The target is bacterial ribosome-binding factor A: MSYKRSDRVADVIKEEVASMILHGDIKDPRIGFVTITRVELTPDLKEAKVFFSQIGSAEDKAKSRNGLNHASGYVRRALAKRLDLRHIPNVSFVFDDSLEYADHIEKVIKEMKEGGGR

The starting binder is a nanobody, numbered sequentially along its chain: QVQLVESGGGMVQPGGSLRLSCAASGFTFSEYSMSWVRRAPGKGPEWVSVINWSGDKISYADSVEGRFTISRDNAKNTLYLQMNSLKPEDTALYYCARFVVTGTVIHFDYWGQGTQVTVSS

In silico complex, binder last:
Amino acid sequence: MSYKRSDRVADVIKEEVASMILHGDIKDPRIGFVTITRVELTPDLKEAKVFFSQIGSAEDKAKSRNGLNHASGYVRRALAKRLDLRHIPNVSFVFDDSLEYADHIEKVIKEMKEGGGR
Amino acid sequence: QVQLVESGGGMVQPGGSLRLSCAASGFTFSEYSMSWVRRAPGKGPEWVSVINWSGDKISYADSVEGRFTISRDNAKNTLYLQMNSLKPEDTALYYCARFVVTGTVIHFDYWGQGTQVTVSS
């Protein structure tokens, strides 16, 4: 049984931050159409790097990064209220330019081509 | 039944303008984000623009920013795309699509049959 505590906590953080974004809880006009793709948490649980992605221009991505990071204190406080953790990690947001996200967007667009309207 | 019907396409010279409309029915339009997607002949689809349900959050592809303006009229259940300074590379079939973002998923779940835009001299 080698599922690390940091991986479990990272999964919970991902779900909670995604929920905040879905419900509009983070009120910053710079934040565009973002989705949370993954969370990396240090083994000591002090730092959480939250990866996000979005449809948009390079400028939109930069605005979202700035807006999300401006709200990082709010996000950390919200996590403290929702999670029963002794230490809540510092939160930072980075754009996810991994191949898996690029494939996902292309797949979504391809499904439009092949599936048609329902 | 969800339906999206695009109109307003046509032939235009480079530098010209067109305004596309998308009439929506079968769902509560004012609760959904909407998008324009285009497909050029012999190419795959390209995302063009997105607007959220209230119209206060808007994004454009780099290739159209500054030239195209997305808007919506929730009272008329209609999505619009104002296309200015048109170029030959804007020639495509333009689709109106319903856009869904769930915090961890991005998805287009319904789209119309499209309206053709052709930019040539």

Every structure and binding outcome here is computed; none is measured.

Would the I106M variant be expected to bind the target more weakly than the starting design, or more strongly?

Prediction: More strongly, most likely. In the binder's CDR3 loop, I106 rests against target T35, I55 and I105. Methionine keeps all three, reaches target Q54 and adds a backbone hydrogen bond to target H104. Its longer, flexible side chain may fit this surface better. The change is kept.

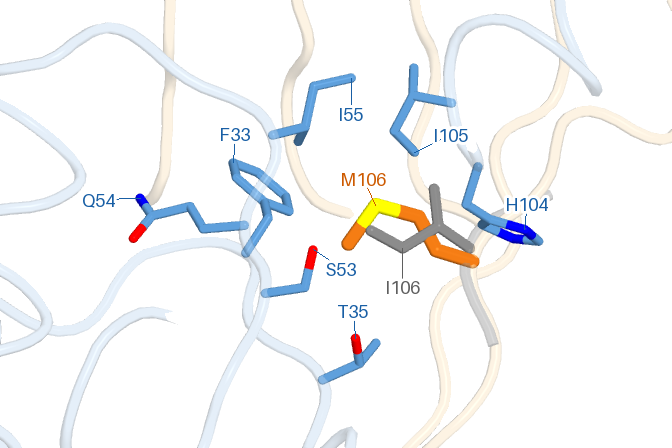
I106M near target T35, Q54, I55 and I105, with the old side chain gray, the new one orange and target residues blue. Only one of the repeated predictions is pictured each time, with dashes for its possible hydrogen bonds; some don't hold up in repeat predictions, and the text doesn't count them.

What would you expect V50W to do to the binding of the best design so far?

Prediction: Probably weaken it greatly. V50, in CDR2, lies against target F33. With tryptophan, no reliable binding arrangement emerges, perhaps because the double ring needs more room than this site offers. Valine stays.

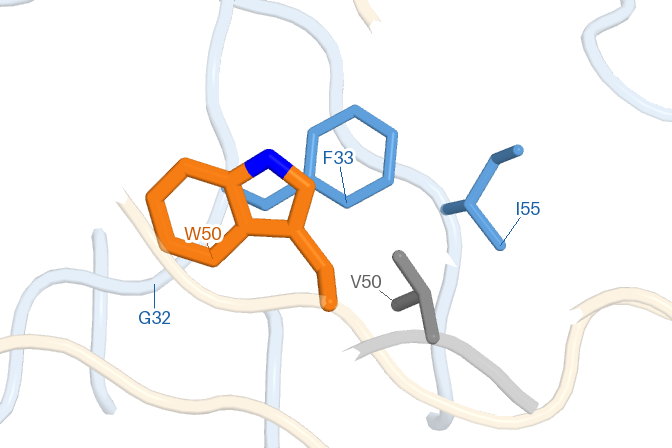
V50W near target G32, F33 and I55.

Is predicted binding preserved, improved or reduced following F108I?

Prediction: Preserved. F108 in CDR3 touches target I55, I109 and M112. Isoleucine reaches only M112, and binder F99 loses target F33. The contacts do not explain why these losses cost so little. The change is not kept.

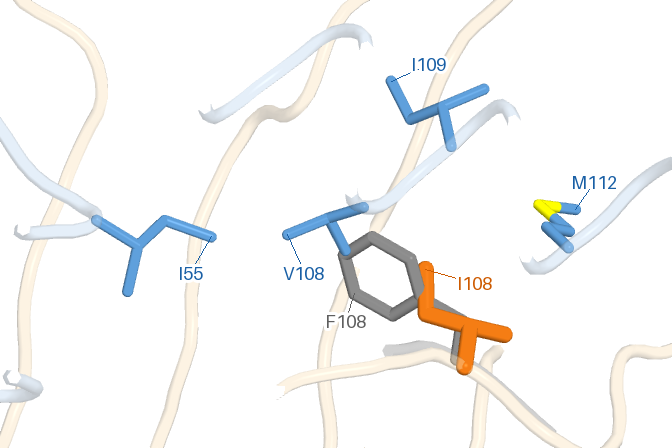
F108I near target I55, I109 and M112.

Would you expect a variant with V50I, N52V and D109S to bind more weakly than the best design so far, or more strongly?

Prediction: Much more weakly, most likely. CDR2 residues V50 and N52 both meet target F33, while D109 in CDR3 only grazes target R118. The variant cannot be placed with confidence and is dropped. The fit around F33 may suffer, but no single change can be blamed.

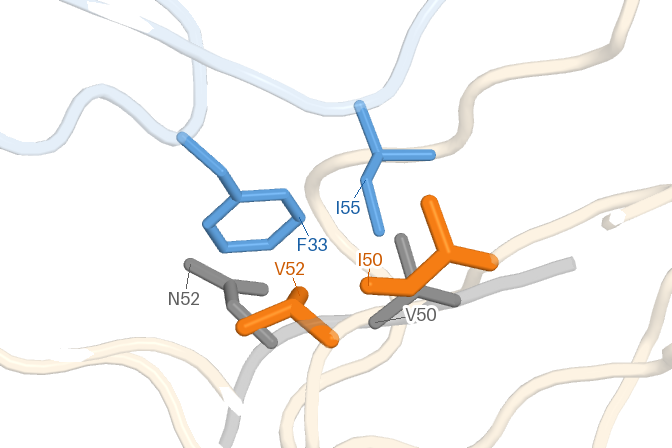
V50I and N52V near target F33 and I55.

What, if anything, would you expect F99I to do to binding strength?

Prediction: Probably weaken it greatly. F99 in CDR3 spans target F33 and I55, and isoleucine leaves no dependable model of the complex. Both side chains are hydrophobic, so the ring's shape and reach may be what matters. F99 stays.

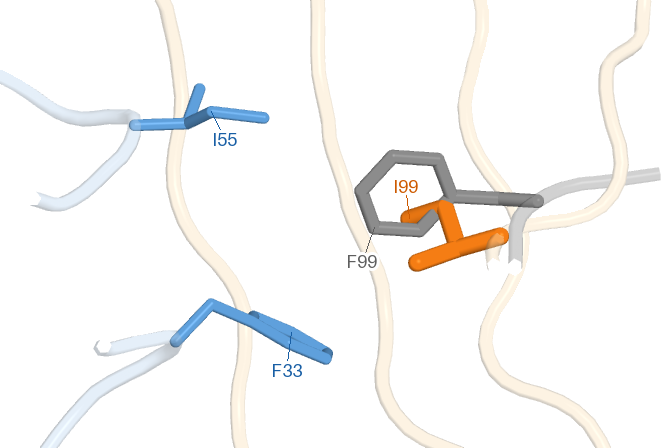
F99I near target F33 and I55.

Does Y110W preserve, improve or reduce predicted binding?

Prediction: It preserves it. Neither aromatic side chain makes a lasting target contact from this CDR3 position, so the larger ring seems to have nothing to add. Tyrosine stays.

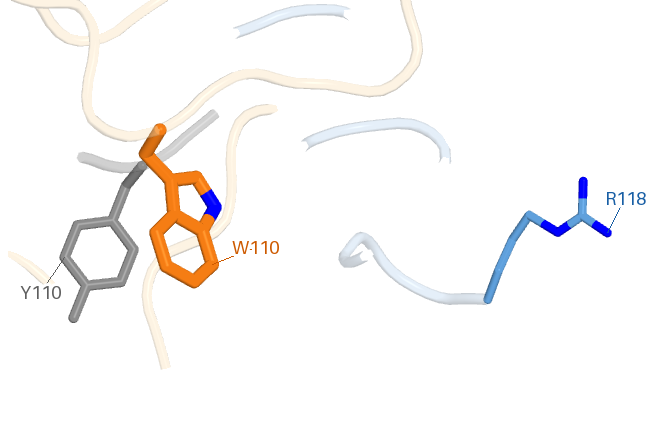
Y110W near target R118.

Should we expect weaker or stronger binding from the G103R variant?

Prediction: Weaker, most likely. G103 in CDR3 forms a backbone-to-backbone hydrogen bond with target I36. Arginine trades it for a salt bridge with target E15 and a backbone hydrogen bond to target T35. Pairing charges apparently cannot make up for disturbing the loop, and glycine stays.

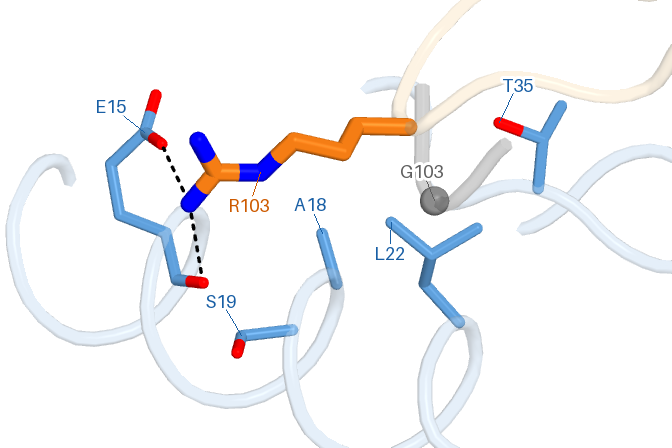
G103R near target E15, A18 and T35.

What would you expect G103A to do to binding?

Prediction: Probably weaken it. Alanine retains the bond with target I36 and touches target A18, while binder T102 gains a backbone hydrogen bond to target T35. These contacts do not explain the decline; the loop may need glycine's backbone freedom. The change is dropped.

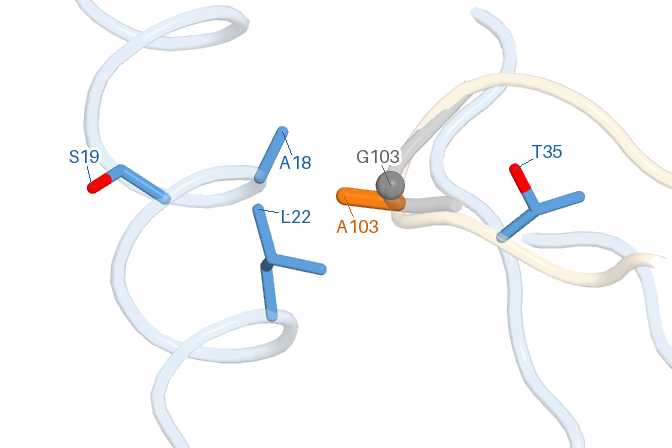
G103A near target A18, L22 and T35.

Is modelled binding preserved, improved or reduced after T102N?

Prediction: Preserved. Threonine and asparagine both merely brush target L22, V34 and T35 from CDR3. Exchanging polar groups at so light a contact seems to matter little, and T102 stays.

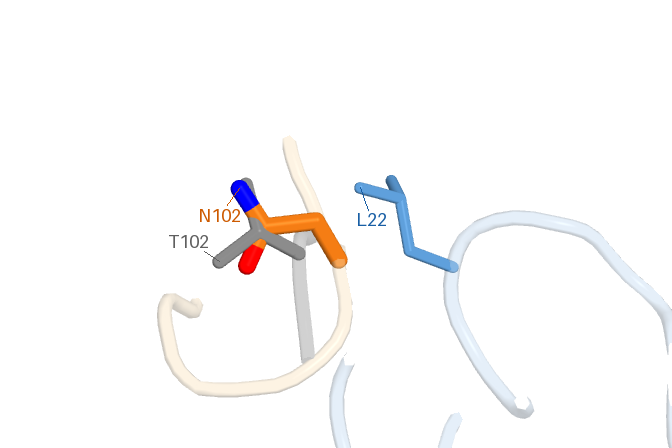
T102N near target L22.

Would S59K, F108R and Y110A together make predicted binding weaker, or stronger?

Prediction: Weaker, most likely. In CDR2, K59 still touches target F33 and replaces serine's hydrogen bond to target D60 with a salt bridge. R108 gives up target I55, I109 and M112 for E111, while position 110 has no stable contact either way. The binder shifts: its R39 pairs with target E106, and its F99 and V100 engage target V34 and T35, but its W47 and M106 lose target G56 and Q54. A charge may suit the hydrophobic patch poorly, though the changes cannot be separated. None is kept.

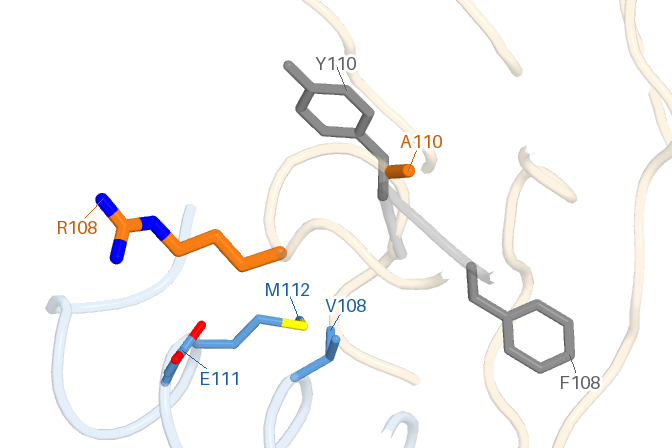
F108R and Y110A near target V108, E111 and M112, with the old binder laid onto the new pose.

What would you expect S59I, F99W and M106E together to do to binding?

Prediction: Probably weaken it. The variant has no trustworthy placement. Isoleucine cannot make serine's hydrogen bond to target D60, tryptophan enlarges the ring beside target F33 and I55, and glutamate brings charge toward target I55 and I105. Any of these might contribute, and all are dropped.

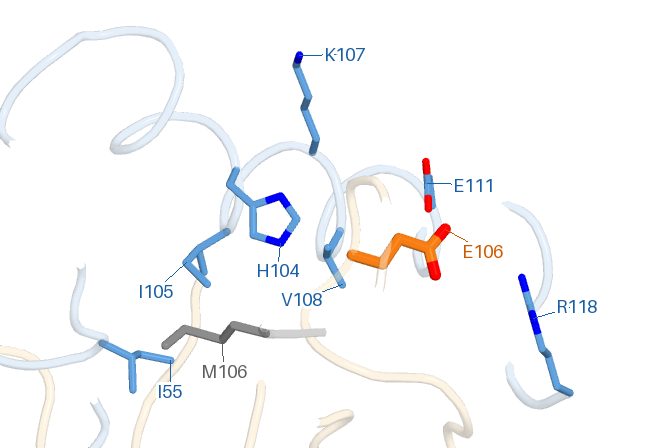
M106E near target I55, H104 and I105, with the variant laid onto the earlier design's pose.

Is predicted binding preserved, improved or reduced following S59Y?

Prediction: Reduced. Tyrosine lies against target G32, F33 and D60 but loses serine's hydrogen bond to D60, and binder K57 loses target F33. A small polar side chain seems to fit better, so S59 stays.

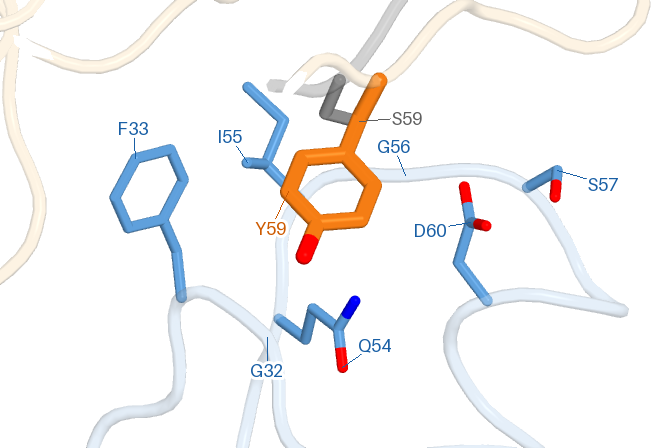
S59Y near target G32, F33 and D60.

Would you expect the V105R variant to bind more weakly, or more strongly?

Prediction: Probably neither; roughly equal. V105 in CDR3 skims target T35, and arginine skims both T35 and E111, without a salt bridge. Binder M106 gains contact with target H104. Binder position 105 appears peripheral, and the change is not kept.

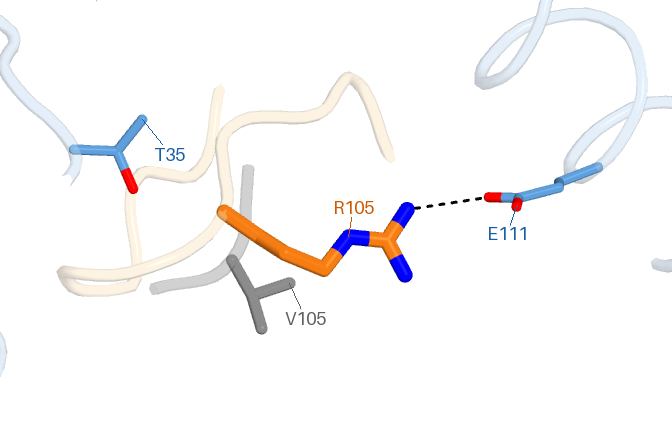
V105R near target T35 and E111.

What, if anything, would you expect V101L to do to binding?

Prediction: Probably strengthen it. V101 in CDR3 only grazes target L22, F33, V34 and T35, whereas leucine settles against F33 and T35. Its extra carbon plausibly closes a gap. The change joins I106M in the best design so far.

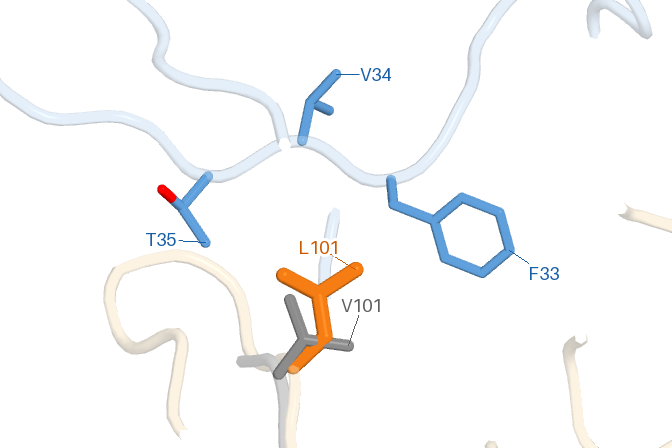
V101L near target F33, V34 and T35.

Does L101I preserve, improve or reduce predicted binding?

Prediction: It preserves it. Isoleucine holds target F33 and T35 and adds V34. Binder V37 gains target M112, while binder F99 loses target F33. Either isomer seems long enough, and leucine stays.

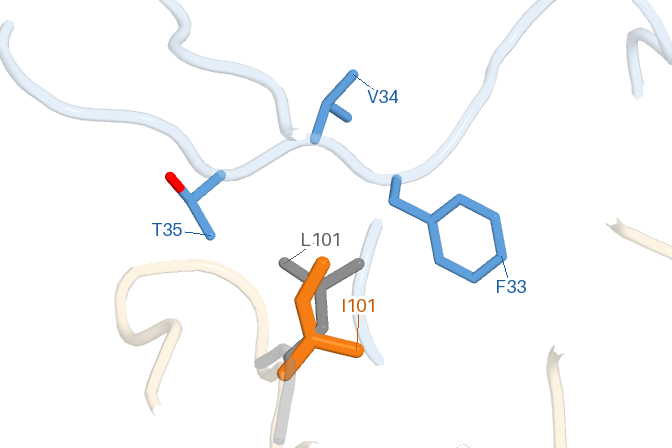
L101I near target F33, V34 and T35.

Would the M106I variant be expected to bind more weakly than the best design so far, or more strongly?

Prediction: More weakly, most likely. Methionine here touches target T35, Q54 and I55, whereas isoleucine touches T35 and I105. Binder V37 gains target M112, but that apparently does not offset the shorter reach. Methionine stays.

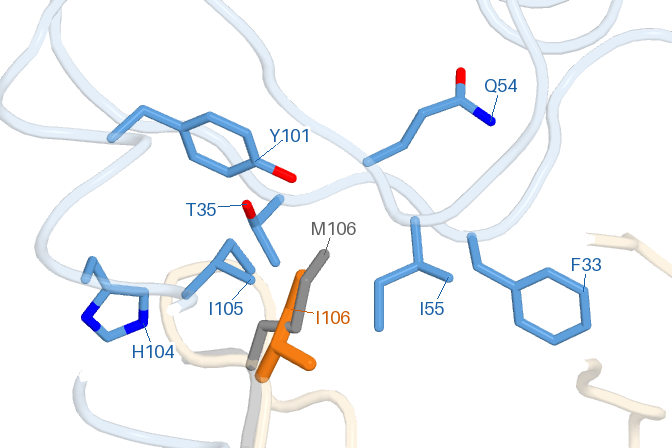
M106I near target T35, Q54, I55 and I105.

What would you expect S33N, V105T and H107Y together to do to binding?

Prediction: Probably strengthen it. In CDR1, N33 loses serine's faint contact with target F33. In CDR3, T105 brushes target T35 as valine does, and Y107 brushes target V108 but, unlike histidine, not H104. Binder Y110 gains target G117, and binder L101 loses target T35. These contacts offer no clear explanation, and no single change earns the credit. All three are kept.

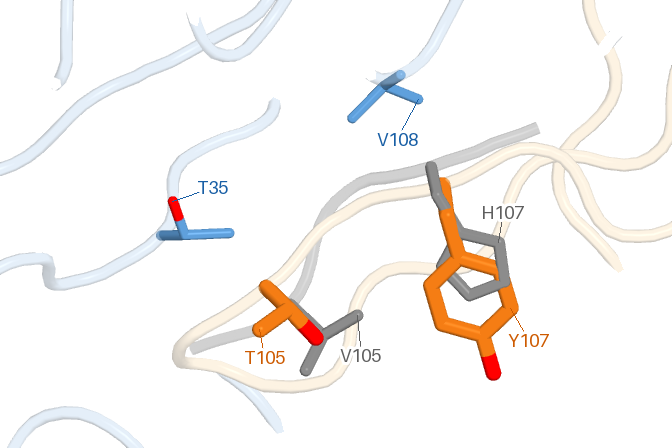
H107Y and V105T near target T35 and V108.

Is modelled binding preserved, improved or reduced following G103H?

Prediction: Greatly reduced. Histidine meets target A18 and L22 but loses the backbone bond with target I36. Binder H103, T104 and T105 form backbone hydrogen bonds to target T35, and T104 leaves target K14. Together with arginine and alanine, this suggests that even a small side chain disturbs the loop here. Glycine stays.

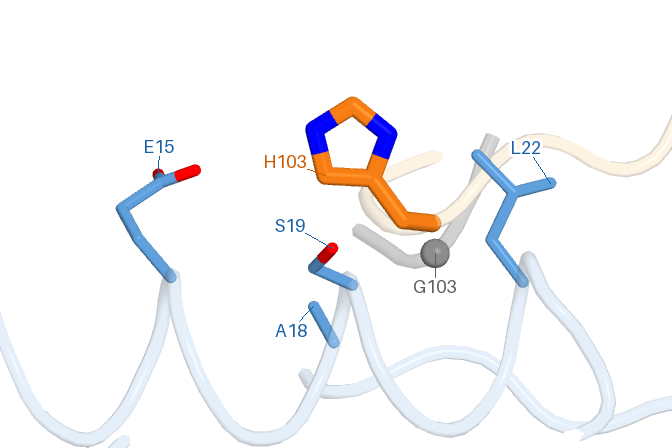
G103H near target E15, A18 and L22.

In the present design, would M106I make predicted binding weaker, or stronger?

Prediction: Weaker, most likely. Isoleucine keeps target T35 and I105 and gains a backbone hydrogen bond to target H104, but loses target Q54. Only methionine reaches Q54 in each comparison of the two, so that contact is a likelier source of its advantage than the hydrogen bond. Methionine stays.

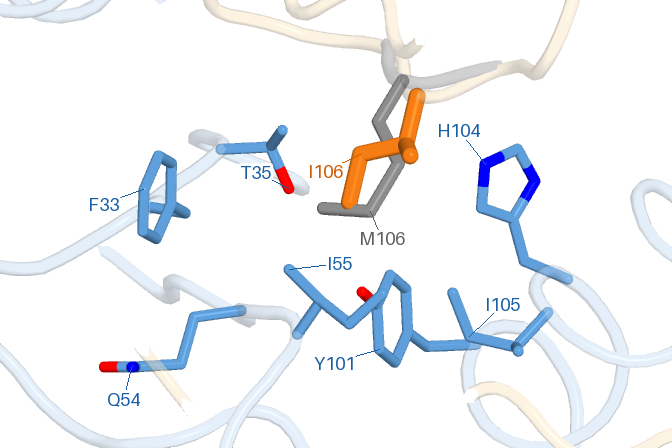
M106I near target T35, Q54, H104 and I105.

The best design overall carries S33N, V101L, V105T, I106M and H107Y: QVQLVESGGGMVQPGGSLRLSCAASGFTFSEYNMSWVRRAPGKGPEWVSVINWSGDKISYADSVEGRFTISRDNAKNTLYLQMNSLKPEDTALYYCARFVLTGTTMYFDYWGQGTQVTVSS

It is predicted to bind far better than the start, with moderate confidence in the modelled interface.

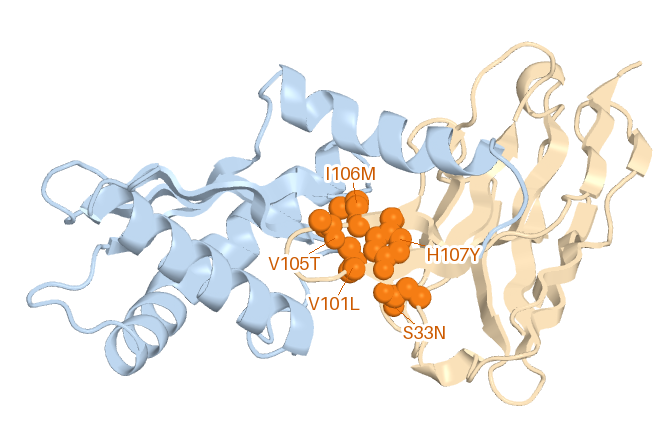
The final complex, with the target pale blue, the binder pale orange and side chains that differ from the start as orange spheres.

What, then, does this target want from a binder? The predictions favor surrounding target F33 with binder V50, N52, K57, S59, F99 and L101: a compact hydrophobic side chain at 50, phenylalanine at 99, leucine or isoleucine at 101, and a small hydrogen-bond donor at 59 for target D60. They also favor glycine at 103 against the backbone of target I36, and methionine at 106 reaching target Q54. Binder W47 covers target I55, while V37, P45, Y95, F108 and W111 offer a largely hydrophobic face to the target helix around I109 and M112.

Binder positions 102, 105 and 110 tolerate the single changes tried, and 108 accepts isoleucine. The predictions argue against bulk at 50 or 59, losing the ring at 99, adding a side chain at 103, and assuming that a new salt bridge will repay a disturbed fit.